The target is an ArsR family transcriptional regulator from Streptomyces. The site on it spans helices, strands and loops, and mixes several arginines with glutamates and exposed aromatic rings.

Target sequence: MAATPAADPAAEPAHPDVDRPHVDRLELVEVLAALGHPVRLEIVRRLASGSEAFCGEVVPDLPRSSVTHHLKTLYESGVITRRPAGRRLYLALRRDDLELRFPGLLALVLG

The binder is an antibody Fv, which starts as: VH: QITLKESGPTLVKPTQTLTLTCTFSGFSLTELGLGISWIRQPPGKALEWLASITYSDVKRYNPSLKSRLTVTKDTSKNQVVLTMTNMDPVDTATYYCAREDDYILDYWGQGTLVTVSS VL: DIQMTQSPSSLSTSVGDRVTITCRASQDIGKYVAWYQQKPGKAPKLLIYDASTLESGVASRFSGSGSGTDFTFTISSLQPEDVATYFCQQNNYYPYTFGQGTKLEIK

Backbone model:
């Protein structure tokens, strides 16, 4: 009956959406550092509408390499999710997780 | 089957305004991440990107031509329209529309040659 | 605007030969280069994007490499149907800009 040591999350295959930090591992200093940039604040404001956004449109006038850098910072801190579909990458704010972990933070940031 | 086709006049006089329509099928600009770009190629010369419009109506223009270009879309008709004012003989080129998928121009129309002469 | 300088401007070689075309960007563009094939009277066809990713349905003899400012496009074994002009294009910065092309012919 080796059937369900599958309670071990480390056995799950890597998946783009499941590589984000769990809500219990969100760190305030990392979230604040990720939010501490005008471009990344603008990205968060655009995502605050509650719908997914295509990564190429969140800051339309920046070089692709700059957009990619800012999205990586937001993703690794746990502020956003990403969902790949073909070559496209869809983004959403981790609103419920951030509110659960840091009540009131998003309200202050979005002002 | 993804296809795009350019339509409009093939001969214009200097100073006139060129209007080109891109009609496409096999995808819709309701799909997140898709857009249409316009590119031109003067005979025997390099391609030049002109403008783009996305599913969310973000419009971008080549800065060297920005004052002369307008791009619009009609999502329900699967059409994108390029308008270019004050045409000059140096604007003679084949004009293409292409689908833009996450910055990538993956499908192109056949192109339409526009000749500008008096 | 980012200048894309392509070399050689033309190339004549034999079926089965390895073909190498280079493209240099006037500044660092990461990996954000695409390569196109254009046959006379036809629209460009996308072969490679993000420097090295092969577009679906494109033959495996085509490949690309590079990052930063220097990029290479390779045809491992030239076929008769590969006679065309090849272009690089950067899409890191607006406006997108293209190389001037390499005309490839068979001896």
């Amino acid at each position: 009956m080796a059937a369900t040591p599958a309670a071990d999350p480390a056995a799950e295959p890597a998946h783009p959406d499941v590589d984000r930090p769990h809500v219990d591992r969100l760190e305030l200093v990392e979230v604040l550092a990720a939010l501490g940039h005008p471009v990344r604040l603008e990205i968060v404001r655009r995502l605050a509408s509650g719908s997914e956004a295509f990564c190429g449109e969140v800051v339309p006038d920046l070089p692709r390499s700059s957009v990619t850098h800012h999205l990586k910072t937001l993703y690794e801190s746990g502020v956003i999710t990403r969902r790949p579909a073909g070559r496209r990458l869809y983004l959403a704010l981790r609103r419920d997780d951030l509110e659960l972990r840091f009540p009131g933070l998003l309200a202050l940031v979005l002002g | 089957q993804i296809t795009l086709k350019e339509s409009g006049p093939t001969l214009v006089k200097p100073t006139q305004t060129l209007t080109l329509t891109c009609t496409f099928s096999g995808f819709s600009l309701t799909e997140l991440g898709l857009g249409i770009s316009w590119i031109r190629q003067p005979p025997g010369k390099a391609l030049e990107w002109l403008a783009s419009i996305t599913y969310s109506d973000v419009k971008r223009y080549n800065p060297s031509l920005k004052s002369r270009l307008t791009v619009t879309k009609d999502t329900s008709k699967n059409q994108v329209v390029l308008t270019m004012t004050n045409m000059d003989p140096v604007d003679t080129a084949t004009y293409y529309c292409a689908r833009e998928d996450d910055y990538i121009l993956d499908y192109w129309g056949q192109g339409t040659l526009v000749t500008v002469s008096s | 605007d980012i200048q894309m300088t392509q070399s050689p401007s033309s190339l004549s070689t034999s079926v089965g030969d390895r073909v190498t075309i280079t493209c240099r960007a006037s500044q660092d563009i990461g990996k954000y280069v695409a390569w196109y094939q254009q046959k006379p009277g036809k629209a460009p066809k996308l072969l490679i994007y993000d420097a090295s990713t092969l577009e679906s349905g494109v033959a495996s003899r085509f490949s690309g490499s590079g990052s930063g400012t220097d990029f290479t496009f390779t045809i491992s074994s030239l076929q008769p149907e590969d006679v065309a002009t090849y272009f690089c294009q950067q899409n890191n910065y607006y406006p997108y800009t293209f190389g001037q092309g390499t005309k490839l012919e068979i001896k």

All structures here are computed, so every effect on binding is a prediction rather than a measurement. Binder residues are marked HC (heavy chain) or LC (light chain) and numbered sequentially along each chain; unmarked residues belong to the target. Each design is made from the best design so far, initially the starting Fv, and compared with it.

## Design 1

HC L32E with LC N91Y/N92E loses to the starting Fv on predicted binding. LC Y91 gives up a hydrogen bond to R64, which also swaps its salt bridge from LC D50 to HC D102. HC E32 sits near the like-charged E57. Either change could contribute.

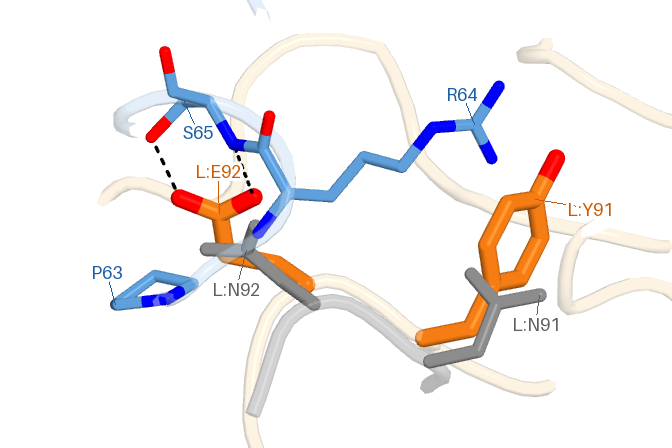
LC N91Y/N92E beside P63, R64 and S65, with old side chains gray, new ones orange and target residues blue. Dashes in these pictures mark polar contacts in a single prediction; some don't hold up in repeat predictions, and the text doesn't count them.

## Design 2

For HC L32V/G33A with LC D50Q, predicted affinity declines. Both new HC side chains touch F54, but neutral LC Q50 cannot keep the salt bridge to R64, and the bridge from HC E31 to R88 goes too. The added nonpolar contact apparently does not compensate.

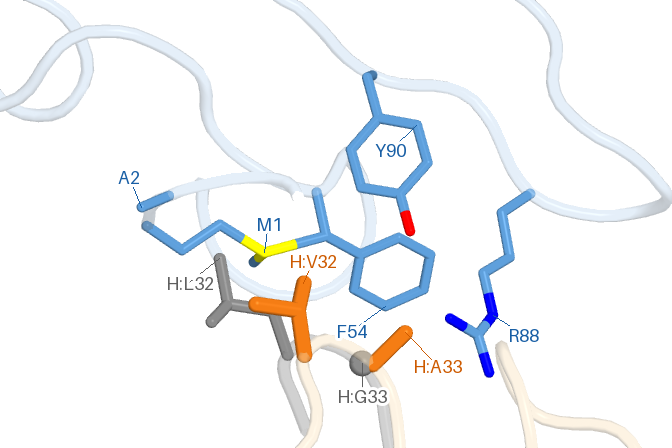
HC L32V/G33A near F54, R88 and Y90, with the old binder laid onto the new pose.

## Design 3

The binding outlook for LC Y49W/D50W is likely negative. LC W49, in the framework, lies against R87, but LC W50 only grazes R64, where aspartate forms a salt bridge. R64 picks up HC D102 but also loses its hydrogen bond with LC N91.

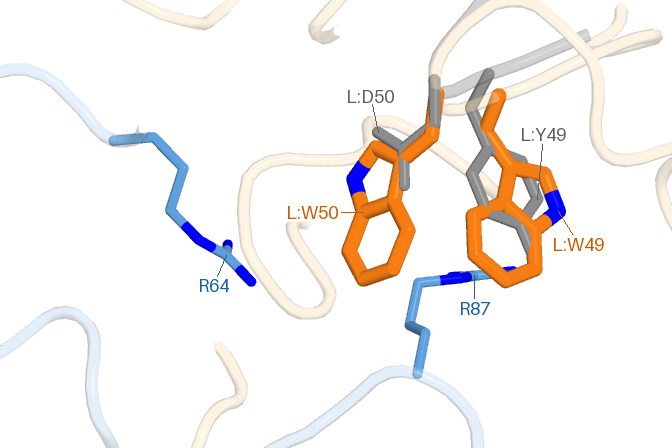
LC Y49W/D50W beside R64 and R87.

## Design 4

HC G33N/R60N is predicted to destabilize the complex severely. The original HC R60 hydrogen-bonds to the backbone of G56 and P60, which a shorter asparagine may not reach, while HC N33 adds bulk near F54 and R88. The variant has no reliable modelled pose, so these explanations are tentative.

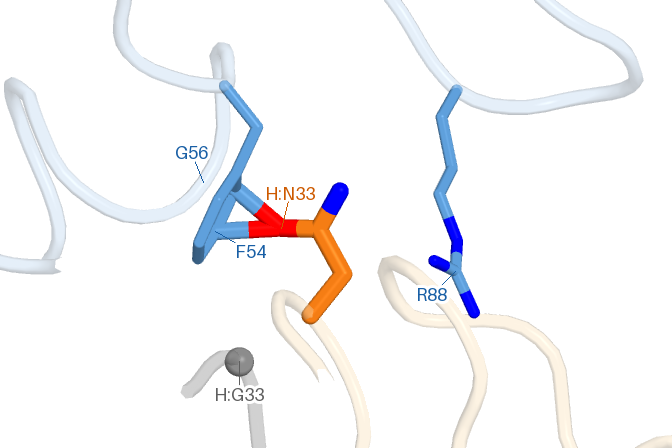
HC G33N with F54, G56 and R88.

## Design 5

HC L34E with LC Y49E ties with the best design so far in predicted binding, and is not kept. HC E34 adds a salt bridge to R88, and LC E49 adds one to R87. Both arginines already have acidic partners, so extra carboxylates may barely repay the cost of shedding water.

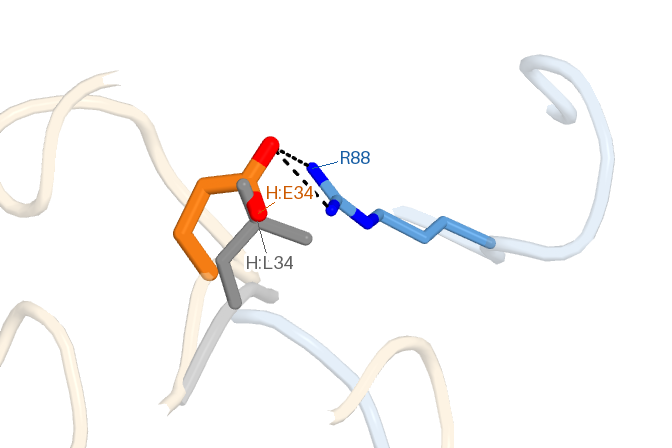
HC L34E beside R88.

## Design 6

With HC G33V and LC Y49G, computed affinity falls. Valine meets F54 and R88 more fully than glycine does, but HC E31 loses its bridge to R88, suggesting that the bulk shifts the loop. LC G49 gives up tyrosine's faint contact with R87.

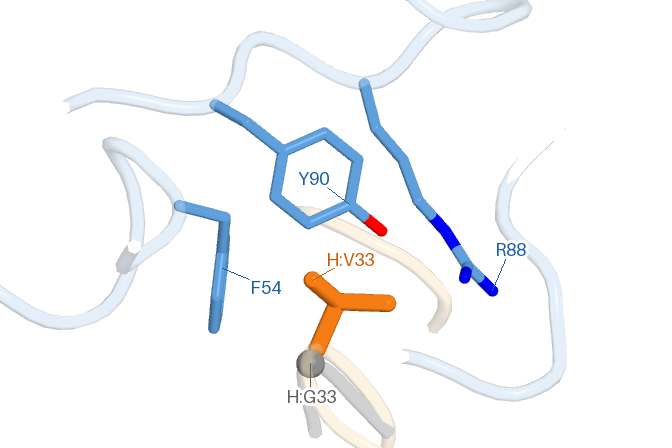
HC G33V near F54, R88 and Y90, with the old binder laid onto the new pose.

## Design 7

For LC Y49K/N92V, the predicted binding outlook is strongly negative. No dependable pose emerges, but the old contacts offer clues. LC N92 hydrogen-bonds with R64 and S65, and valine's side chain cannot form such bonds. The lysine may also repel R87.

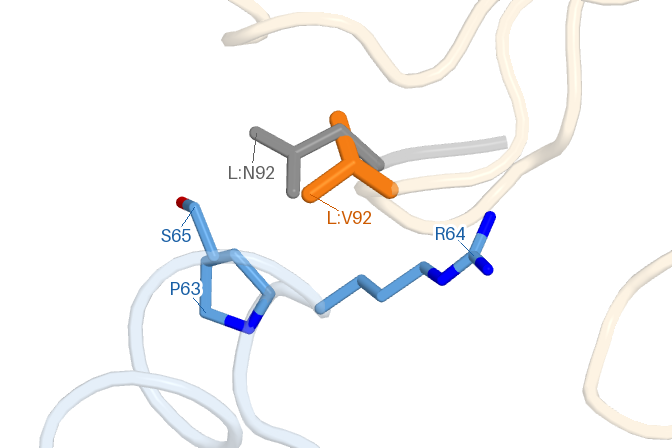
LC N92V near P63, R64 and S65, with the variant laid onto the earlier pose.

## Design 8

HC D101Y with LC E55L greatly destabilizes the modelled complex. Originally, HC D101 bridges to both R87 and R88, and LC E55 to R87. Removing both charges probably undermines this patch, though the variant cannot be placed with confidence.

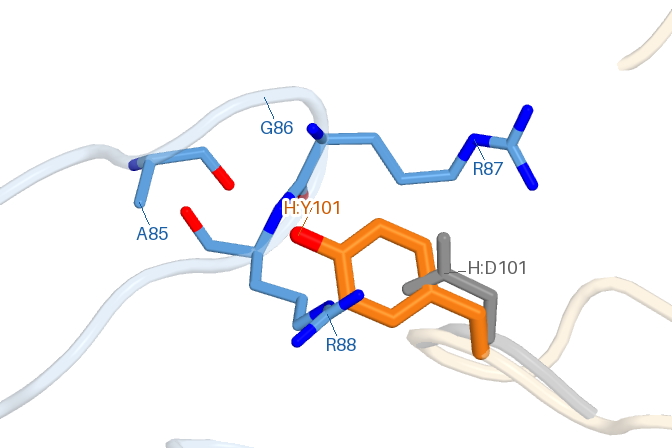
HC D101Y near R87 and R88, with the variant laid onto the earlier pose.

## Design 9

Between HC D101Q/D106W and the best design so far, predicted binding favors the latter. HC Q101 only brushes R87 and R88, and HC W106 rests against R87 in place of a salt bridge. Neither polarity nor bulk seems to replace charge here.

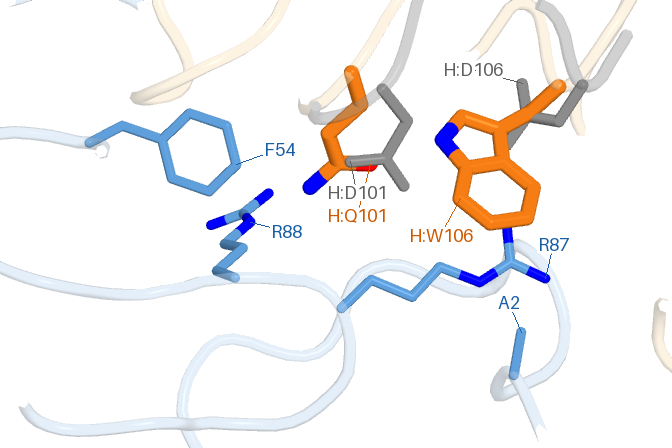
HC D101Q/D106W near F54, R87 and R88, with the old binder laid onto the new pose.

## Design 10

HC L32Y with LC D50W lowers expected affinity. The tyrosine trades contact with E52 for F54, and the tryptophan leans on R87 instead of pairing with R64. HC D102 again bridges to R64, while HC E31 loses its bridge to R88.

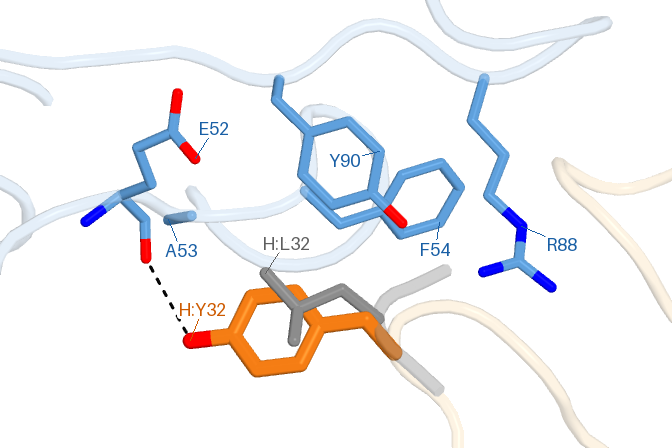
HC L32Y among E52, A53, F54, R88 and Y90.

## Design 11

HC G33M/T54H is likely a negative for binding. Methionine reaches F54, but histidine loses threonine's hydrogen bond to E57. As with alanine and valine at HC 33, the bridge from HC E31 to R88 disappears.

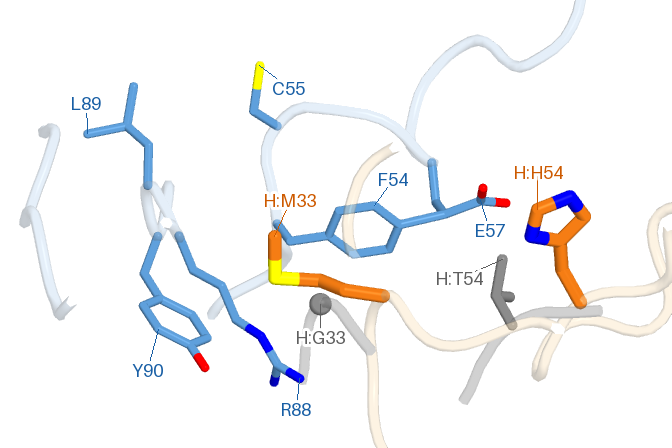
HC G33M/T54H near F54, E57, R88 and Y90.

## Design 12

HC D101A/D106L is predicted to destabilize the complex. Both nonpolar replacements make only glancing contact with R87, and the aspartates' salt bridges are gone. LC Y49 gains contact with R87, apparently too little to make up for them.

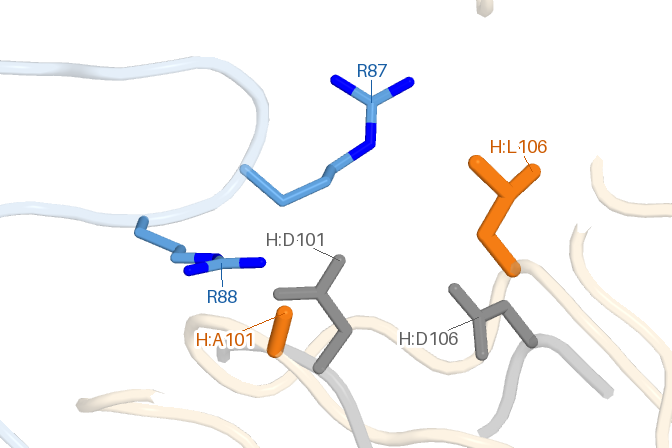
HC D101A/D106L beside R87 and R88.

## Design 13

HC L32P/L34V comes out about level with the best design so far in computed binding, so the starting Fv stays. Proline keeps the backbone hydrogen bond to R88 and adds one to Y90, while the shorter valine draws away from R88. These changes may be minor, or may cancel.

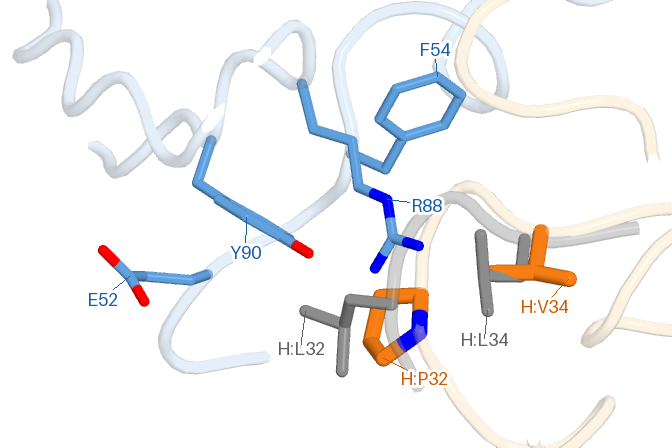
HC L32P/L34V near E52, F54, R88 and Y90.

## Design 14

HC L34V/E100L with LC G30S improves predicted affinity, and all three mutations carry forward. Their own contacts do not explain why: HC V34 skims R88, LC S30 skims S65, and HC 100 has no steady target contact before or after. The effect may be indirect, since HC L32 now touches A53 and HC D102 bridges to R64 without displacing LC D50.

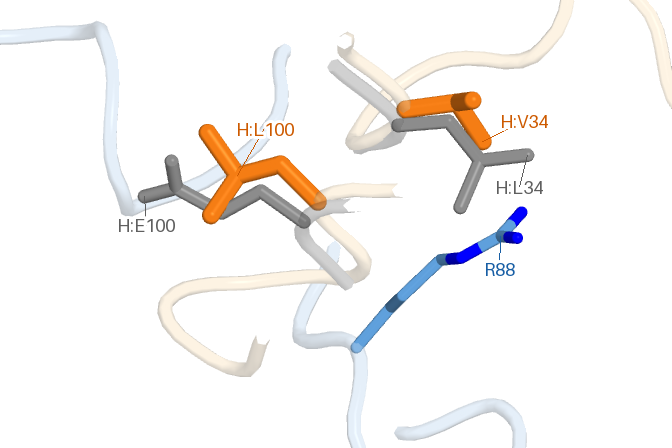
HC L34V/E100L with R88.

## Design 15

For HC Y55S/D102P, the binding outlook is likely positive, and both mutations are kept. Serine gives up tyrosine's contacts with F54 and E57, and proline loses the bridge to R64. In exchange, proline reaches R88, HC Y103 meets F54, HC D101 gains a backbone hydrogen bond to R87, and HC R99 no longer sits near the like-charged R88. A better-seated CDR-H3 loop may outweigh the losses.

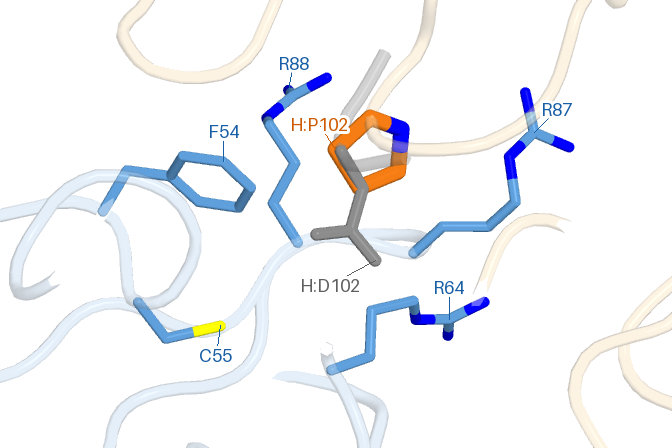
HC D102P among F54, R64, R87 and R88.

## Design 16

HC L32E/P102G is predicted to stabilize the complex further, and both mutations carry forward. Where leucine offers only a backbone hydrogen bond to Y90, glutamate adds a salt bridge to R46, a hydrogen bond to the F54 backbone, and contact with A53, F54 and the like-charged E57. Glycine makes less contact than proline but may let its loop relax. HC L32E does not bridge to R46 in design 1, so its value probably depends on the surrounding sequence.

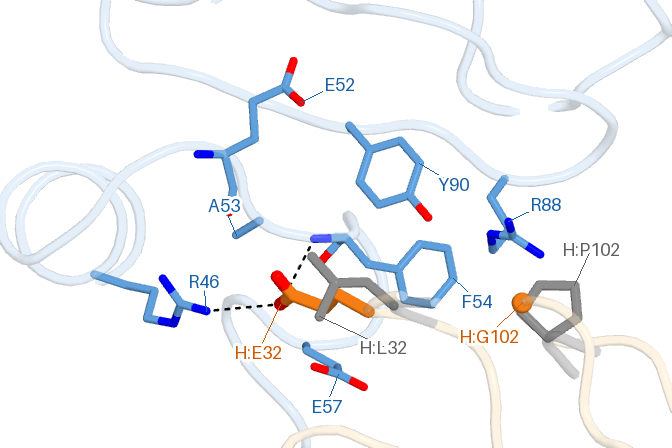
HC L32E/P102G near R46, A53, F54, E57, R88 and Y90.

## Design 17

HC E31I/G102V/Y103I falls behind the best design so far in predicted binding. HC I31 touches R88 but cannot pair with its charge, and HC I103 keeps R64 while losing tyrosine's spread across F54, C55 and G56. Valine adds contact at HC 102, yet HC E32 loses its bridge to R46.

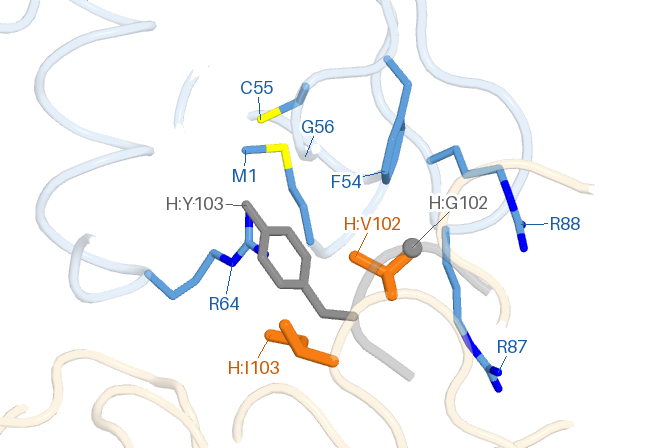
HC G102V/Y103I near F54, C55, G56, R64, R87 and R88.

## What this target wants

The best overall is design 16, predicted to bind far better than the start. It carries HC L32E/L34V/Y55S/E100L/D102G and LC G30S.

Final sequence: VH: QITLKESGPTLVKPTQTLTLTCTFSGFSLTEEGVGISWIRQPPGKALEWLASITSSDVKRYNPSLKSRLTVTKDTSKNQVVLTMTNMDPVDTATYYCARLDGYILDYWGQGTLVTVSS VL: DIQMTQSPSSLSTSVGDRVTITCRASQDISKYVAWYQQKPGKAPKLLIYDASTLESGVASRFSGSGSGTDFTFTISSLQPEDVATYFCQQNNYYPYTFGQGTKLEIK

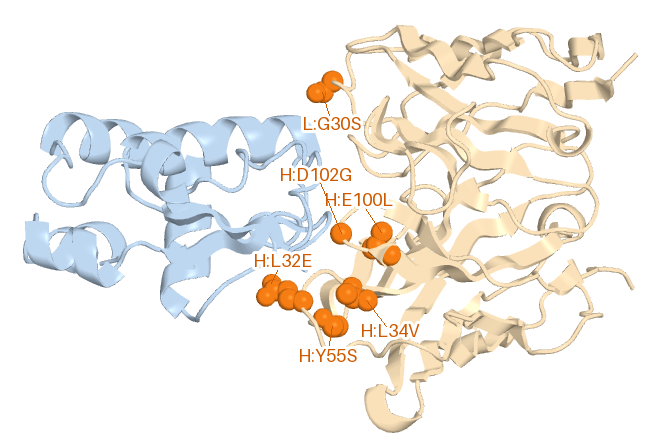
The final complex, with the target pale blue, the binder pale orange and side chains that differ from the start as orange spheres.

The predictions favor well-placed acids facing the target's arginines: HC D101, HC D106 and LC E55 at R87, HC E31 and HC D101 at R88, LC D50 at R64, and HC E32 at R46. Around these, they favor hydrogen bonds from LC N91 and LC N92 to the R64–S65 stretch, from HC T54 to E57, and from HC R60 to the target backbone, plus a broad aromatic ring at HC 103.

Every design changes several residues, so single-position preferences remain inferences. Still, the models favor keeping glycine at HC 33, and they accept small residues at HC 55 and HC 102. They show no clear gain from adding more acids around R87 and R88, and they argue against trading the acids listed above for neutral or bulky side chains.